Side-chain replacements in a minibinder against Sigma-70 region 2

The target is Sigma-70 region 2 from Actinomycetes.

Target sequence: MGDLDEAASVFTGVRPRLFGIAYRMLGSASEADGLLQDVWLRWQATDRSVVDNPGAFLATTTTRLAIDELRSARARRETYVGPWLRSRSTPARTRSWVPSAGRRWNSRS

Starting sequence of the 72-residue minibinder: SNPNGFIVTIIVRIPAPEKIEELKAELEEEANDIQEVTDQEITVYIDGETLVIEIKGKDEELMEAIAGALAN

Computed backbone of the complex, before any changes:
Amino acid sequence: MGDLDEAASVFTGVRPRLFGIAYRMLGSASEADGLLQDVWLRWQATDRSVVDNPGAFLATTTTRLAIDELRSARARRETYVGPWLRSRSTPARTRSWVPSAGRRWNSRS
Amino acid sequence: SNPNGFIVTIIVRIPAPEKIEELKAELEEEANDIQEVTDQEITVYIDGETLVIEIKGKDEELMEAIAGALAN
């Protein structure tokens, strides 16, 4: 009783943040809205009693689903274009501006 | 806030070396897809028994979200 109402309240509260992530990754408001529907379904199915930080959980979920959508969209493009399309990105990177003493950022730290 | 942008580095220790190349290849595919649609530069490389993911760009919030997803 009220479980979905509480889940909806939480989701609605962070939805602008989730939309921002999805839009910046997918480049389309329509695709971002569709993605957030999938995030909502996942949130409904989640055992929310064990989620300590719903905002962080939902942001991570949104980003993972956006990455999966990017991979799916690329697969569709490769089918359309055929085997001649290959990644030719130039990985012109400097290994690190940061000295060995490290201003490194570890997502698990 | 930074004219050169930010660097987010993810270091993942891989206990079984035979899996490190497969994981690297999977991450590179994801990185390529992300780089095509964002202004983030993502590099994946092996350093000994660790896999290093470097994300460079100017959108720190998005970079941290990407890092969290890739490290997941």

All structures and binding effects described here are computed predictions rather than measurements.

Round 1 makes two replacements in the binder, Glu41 to Ile and Asp59 to Glu. Glu41, on the second strand, has no steady partner on the target, while Asp59, in a loop, forms a salt bridge with target Arg24. Modelled in complex with the target, the variant is seemingly a weaker binder than the starting design, which is retained. The variant cannot be placed reliably on the target. The longer glutamate may fit Arg24 less well, but the effects of the two replacements cannot be separated.

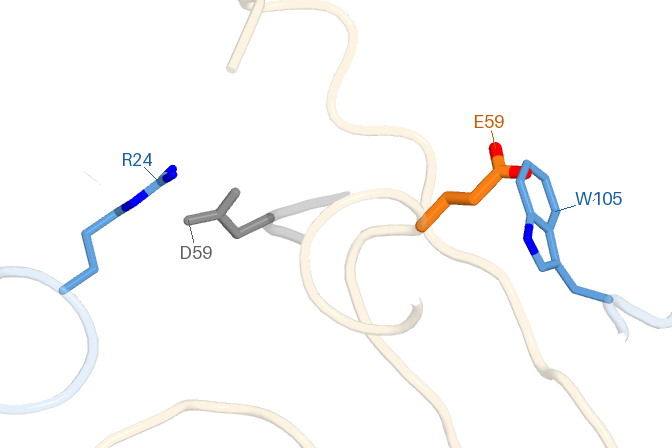
Binder Asp59 to Glu, with the old side chain in gray, the new one in orange, and target Arg24 and Trp105 in blue. In every panel, a dashed line is a polar contact in that particular model; the text counts only contacts that most of the models share.

Round 2 changes binder Ile7 to Arg and Ile34 to Tyr. Ile7 is a loop residue without a consistent contact, and Ile34, on the first helix, rests against target Met25 and Ile67. The pair is expected to weaken binding and is set aside. No dependable arrangement of the complex emerges. Tyrosine may be too bulky for this nonpolar patch, or the added arginine may be repelled by an arginine-rich target.

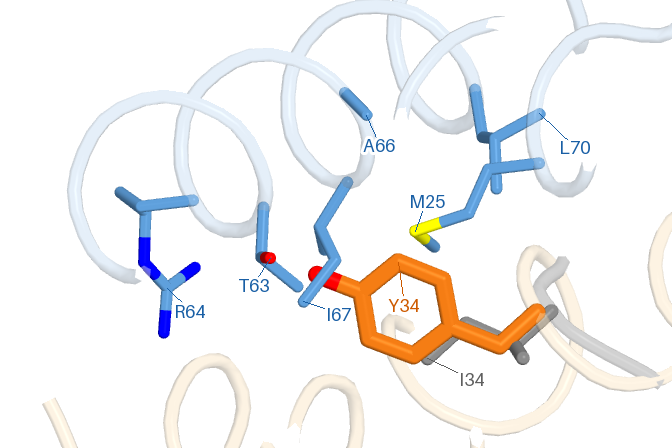
Binder Ile34 to Tyr, with target residues including Met25, Ile67 and Leu70.

Round 3 changes Leu62 to Asp on the binder's second helix, where the leucine lies against target Arg24 and Met25. After this replacement, the binder is predicted to hold the target more loosely than the starting design, still the best design so far. The new contacts are uncertain. Aspartate could in principle pair with arginine, but it probably cannot cover Met25 and the aliphatic stem of Arg24 as leucine does.

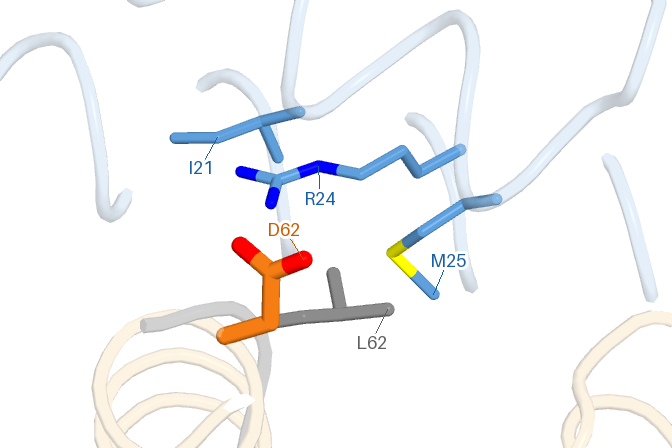
Binder Leu62 to Asp, with target Ile21, Arg24 and Met25.

Round 4 changes binder Ala69 to Glu, further along the second helix. The alanine sits against target Thr63 and Arg64, and its backbone forms a hydrogen bond to Arg64. The modelled variant appears to be a weaker binder, so alanine stays. Its position on the target is unresolved. A site that accommodates a methyl group may lack room for glutamate, even with a positive charge close by.

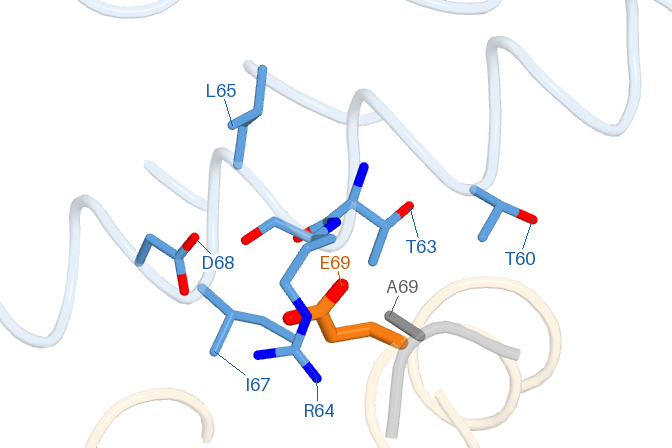
Binder Ala69 to Glu, with target residues including Thr63, Arg64 and Asp68.

Round 5 changes binder Ala71 to Tyr, at a second-helix position that makes no lasting contact with the target. The replacement is expected to weaken binding and is not kept. The prediction yields no trustworthy complex, and the contacts do not explain the loss.

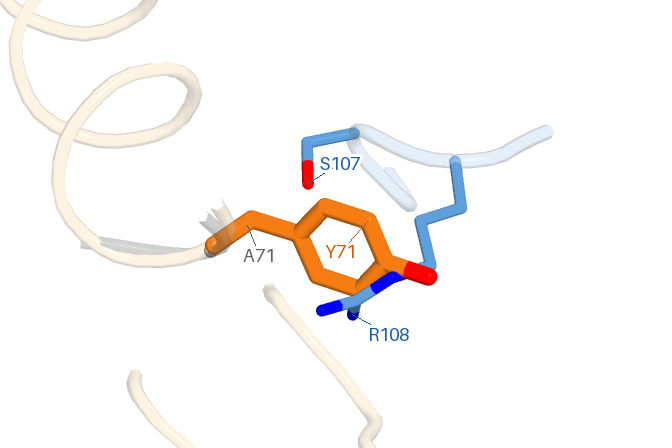
Binder Ala71 to Tyr, with target Ser107 and Arg108.

Round 6 changes binder Leu62 to Ile, returning to the side chain that covers target Arg24 and Met25. With isoleucine, the computed hold on the target is looser than that of the best design so far, and leucine remains. The variant's contacts cannot be assigned. Isoleucine is as large and nonpolar as leucine but branches nearer the backbone. Taken with the aspartate result, this suggests that the site depends on leucine's shape and not on hydrophobicity alone.

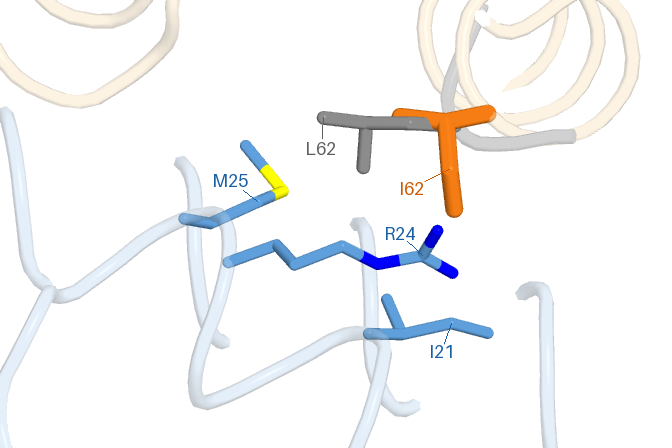
Binder Leu62 to Ile, with target Ile21, Arg24 and Met25.

Round 7 changes Ile66 to Trp on the binder's second helix, where isoleucine touches target Met25. In the modelled complex, the variant is seemingly a weaker binder, and it is dropped. It settles into no clear orientation. Binder Ile34 and Leu62 also gather around this methionine, so a large indole ring may crowd an already occupied space.

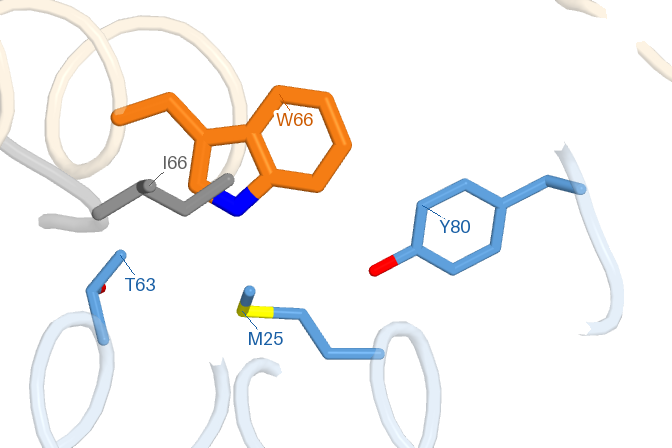
Binder Ile66 to Trp, with target Met25, Thr63 and Tyr80.

Round 8 changes Asn72 to Trp at the binder's C terminus, which only grazes target Thr60. This is expected to weaken binding, and asparagine is retained. No reliable new contacts are available, and so marginal an original contact offers little explanation.

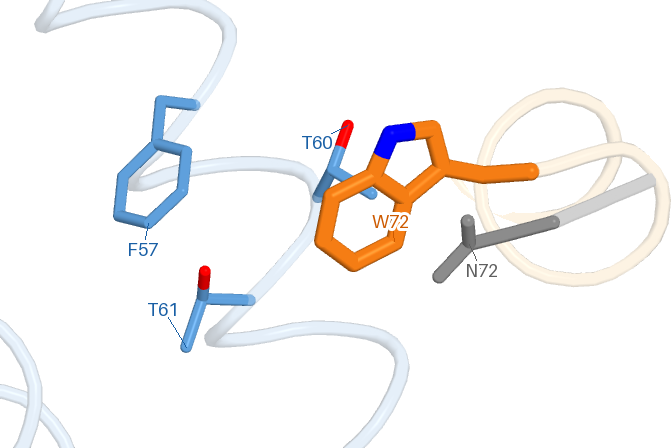
Binder Asn72 to Trp, with target Phe57, Thr60 and Thr61.

Round 9 changes Val37 to Tyr on the binder's first helix, where valine meets target Leu70. Afterwards, the binder is predicted to grip the target less tightly than the best design so far, which stands. Where the tyrosine would lie is unclear. A compact aliphatic side chain plausibly fits against Leu70 better than a long ring with a polar tip.

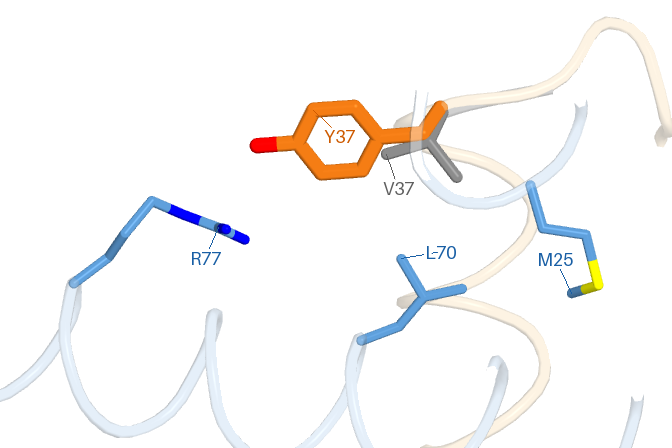
Binder Val37 to Tyr, with target Met25, Leu70 and Arg77.

Round 10 combines Glu54 to Gln, on the binder's third strand, with Ala71 to Val, on its second helix. Neither original residue regularly touches the target. The double variant is modelled as a weaker binder and is discarded, with its placement undetermined. Both variants that enlarge position 71 fare worse, which could reflect a preference for alanine, although here the loss of a negative charge might equally be responsible.

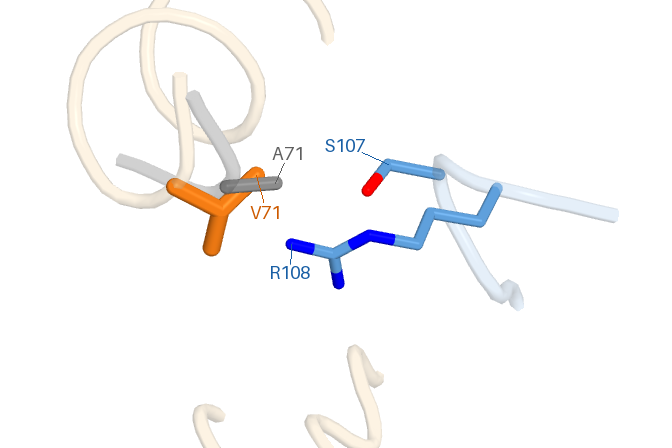
Binder Ala71 to Val, with target Ser107 and Arg108.

Round 11 changes binder Ala69 to Trp, at the position nestled against target Thr63 and Arg64. Tryptophan is expected to weaken binding and is not carried forward. The resulting complex is poorly defined. Since an acidic and an aromatic side chain both do worse than alanine, limited space is the simplest inference.

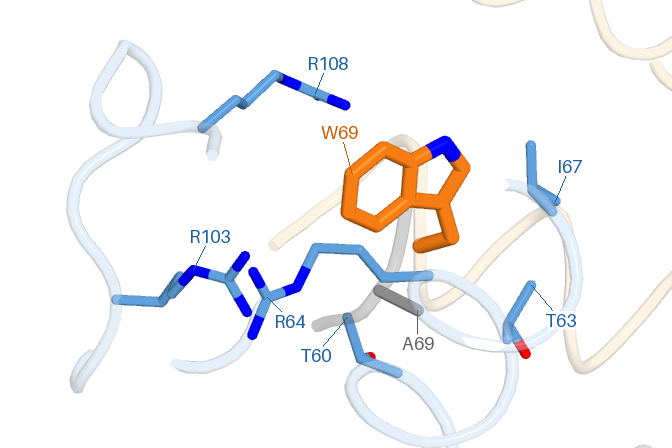
Binder Ala69 to Trp, with target residues including Thr60, Thr63, Arg64 and Ile67.

Round 12 changes binder Glu41 to Asp, shortening a second-strand side chain that has no stable target contact. The predicted hold is looser than that of the starting design, which remains the best design so far. The variant has no well-supported binding mode, and the contacts give no reason for the result. Aspartate's generally poor fit to β-strands is one possibility.

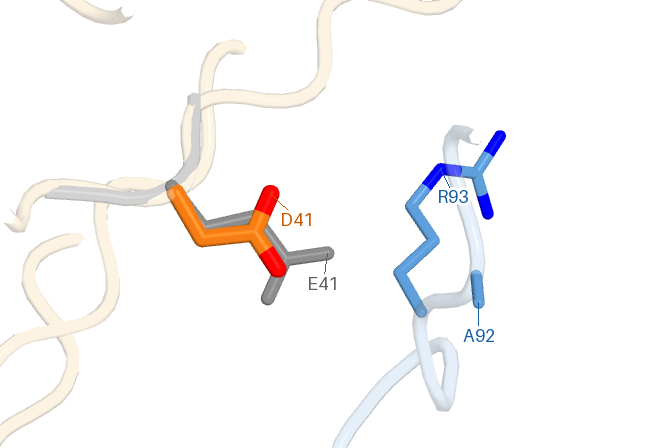
Binder Glu41 to Asp, with target Ala92 and Arg93.

Round 13 changes Asp33 to Leu on the binder's first helix. The aspartate leans on target Arg71 and forms a salt bridge with target Arg74. Modelled with the target, the variant is seemingly a far stronger binder, and it becomes the best design so far. The binder shifts, and Leu33 packs against target Leu70, Arg71 and Arg74. Arginine carries its charge at the end of a hydrocarbon stem, and two such stems beside a leucine can form a largely nonpolar surface. Covering that surface probably gains more than the lost salt bridge provides.

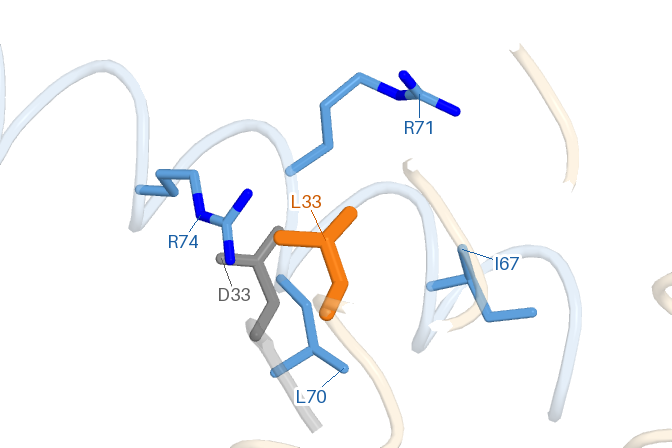
Binder Asp33 to Leu, with target Ile67, Leu70, Arg71 and Arg74.

Round 14 adds Asn2 to Gln and Gly57 to Met to the Leu33 design. These binder residues, in a loop and on the third strand respectively, have no persistent target contacts. Together the replacements are expected to weaken binding greatly, and neither is kept. No credible bound arrangement is available to explain the drop. A methionine in place of glycine could disturb the binder's own packing, but its effect is not isolated.

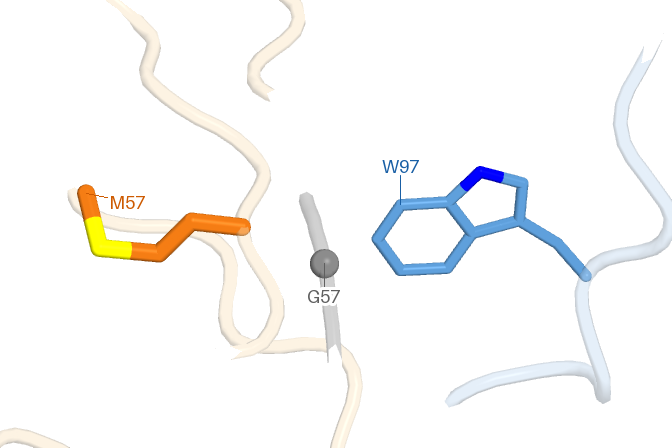
Binder Gly57 to Met, with target Trp97.

Round 15 changes Gln40 to Ile in a binder loop, where glutamine has no regular partner on the target. After this replacement, the binder is predicted to hold on more tightly than the best design so far, and Ile40 is carried forward with Leu33. The binder shifts again, yet the isoleucine makes no steady contact either. The benefit may be indirect, perhaps through firmer packing of the loop between the first helix and the second strand.

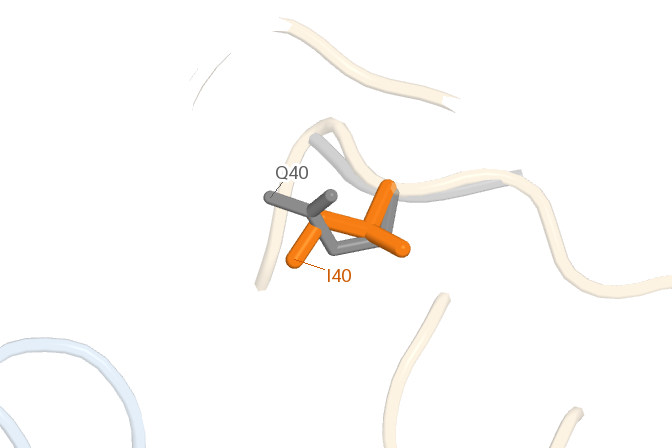
Binder Gln40 to Ile, with no target residue near enough to be drawn.

Round 16 changes binder Ile7 to Ser, at a loop position that now brushes target Trp105, Asn106 and Ser109. The modelled variant is seemingly no different as a binder, so isoleucine stays. The binder moves somewhat, and serine keeps none of these contacts consistently, which suggests that they contribute little.

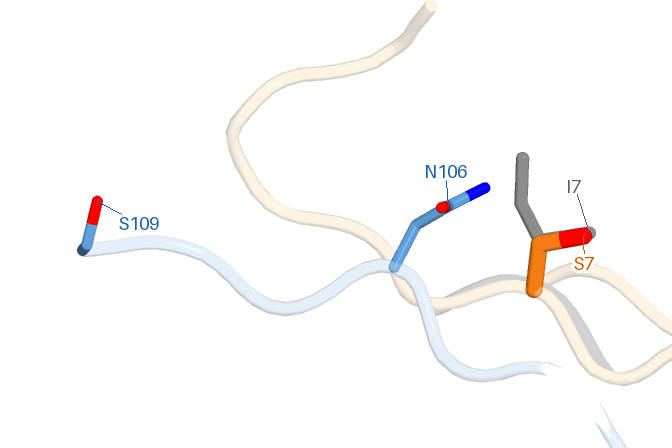
Binder Ile7 to Ser, with target Asn106 and Ser109.

Round 17 changes Arg13 to Lys on the binder's first strand, where arginine does not steadily engage the target. The replacement is expected to leave binding about as it is and is not adopted. Despite a shift in the binder's position, lysine also finds no lasting partner. Keeping the same charge at a position without contacts would plausibly have little effect.

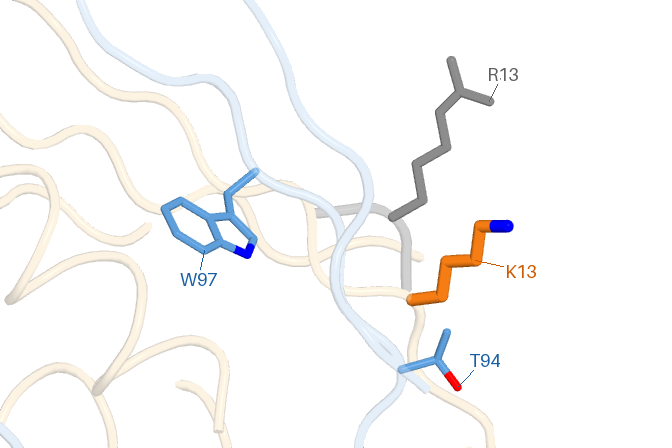
Binder Arg13 to Lys, with target Thr94 and Trp97.

Round 18 pairs Asn4 to Gly, in the binder's N-terminal loop, with Leu27 to Lys, on its first helix. Asn4 has no sustained contact, and Leu27 lightly touches target Arg95. With both replacements, the computed hold is tighter than that of the best design so far, and both are carried forward. The binder adopts a different orientation, in which Gly4 has no steady partner and Lys27 lies near target Arg64. Like charges repel, so these local contacts do not account for the gain. The new arrangement, in which the binder's first strand pairs with target residues Arg93 to Trp97, may be responsible, but neither replacement can be credited alone.

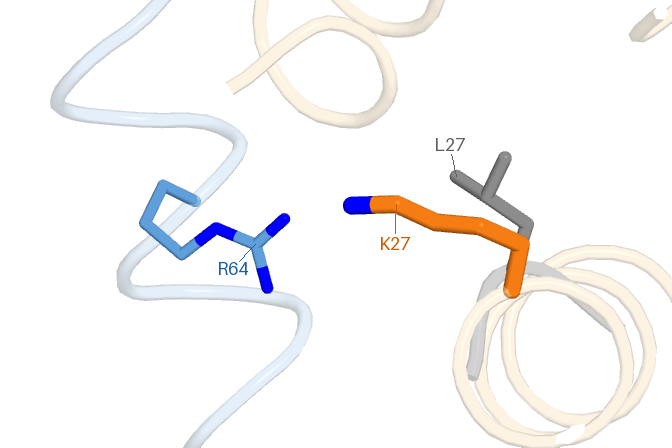
Binder Leu27 to Lys, with target Arg64.

Round 19 changes Val12 to Ile on the binder's first strand, where valine rests on target Trp97. In the modelled complex, the variant seems to bind about equally well, and valine is retained. The binder shifts, leaving Ile12 without a stable contact. Binder Phe6 and Val8 also lose their packing against target Ala92 and Arg93, respectively, and binder Thr9 loses its backbone hydrogen bond with Arg93. The unchanged outcome suggests that these contacts are either modest contributors or compensated after the shift.

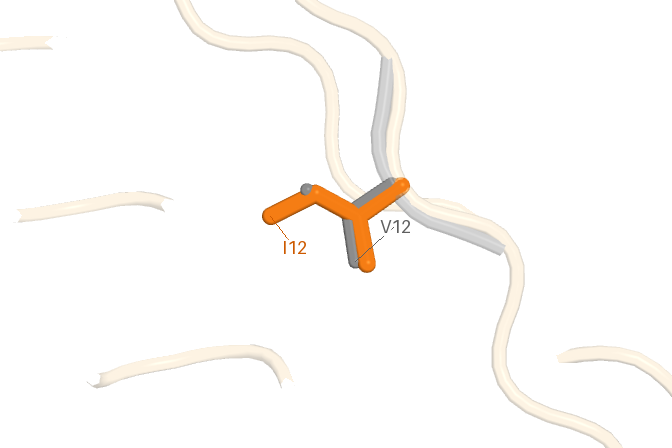
Binder Val12 to Ile, with no target residue near enough to be drawn.

The best design overall is that of round 18, which carries Asn4 to Gly, Leu27 to Lys, Asp33 to Leu and Gln40 to Ile. It is predicted to bind far more strongly than the starting design, and its interface is modelled with confidence.

Final sequence: SNPGGFIVTIIVRIPAPEKIEELKAEKEEEANLIQEVTDIEITVYIDGETLVIEIKGKDEELMEAIAGALAN

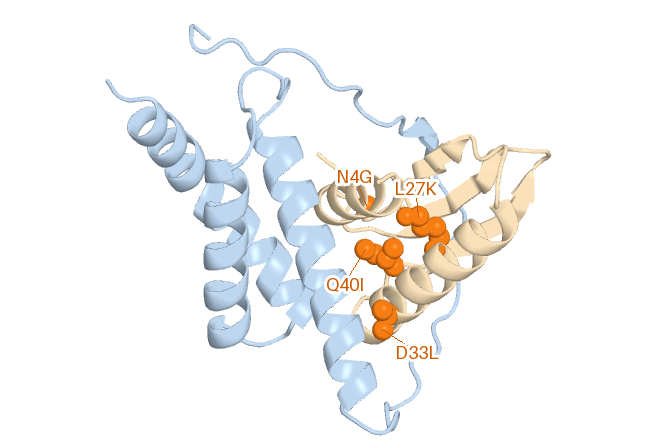
The whole final complex, with the target in pale blue, the binder in pale orange and the side chains that differ from the start as orange spheres.

The predictions favor a binder whose helices present aliphatic side chains to the target's nonpolar helical surface. Binder Leu33, the source of the largest predicted gain, covers target Leu70, Arg71 and Arg74. Binder Ile34 meets target Ile67, binder Val37 meets target Met25 and Leu70, and binder Leu62 lies on target Ile21, Arg24 and Met25. Binder position 69 is best kept small, as alanine, against target Thr63 and Arg64.

Around this core, the favored design sets acidic side chains against target arginines: binder Glu29 and Glu30 reach Arg71, Glu30 also reaches Arg64, and Glu36, Asp59 and Glu61 pair with Arg74, Arg24 and Arg17, respectively. Along the target's strand, binder Thr9 and Ile11 supply backbone hydrogen bonds, and binder Glu60 and Glu64 pair with target Arg95. Nonpolar binder residues Ile10, Val12, Ala67 and Ala71 surround target Trp97. Most of these outer contacts are not tested individually.

The predictions also favor isoleucine at binder position 40, and Gly4 with Lys27 as a pair, for reasons the direct contacts do not reveal. As judged in the starting design, they disfavor large aromatic residues at positions 37, 66, 69, 71 and 72, and possibly 34, as well as aspartate at 41, aspartate or isoleucine at 62, and glutamate at 69. A nearby target arginine is not sufficient reason to use an acid: at positions 33, 62 and 69, a nonpolar side chain of suitable shape gives the stronger predicted binding.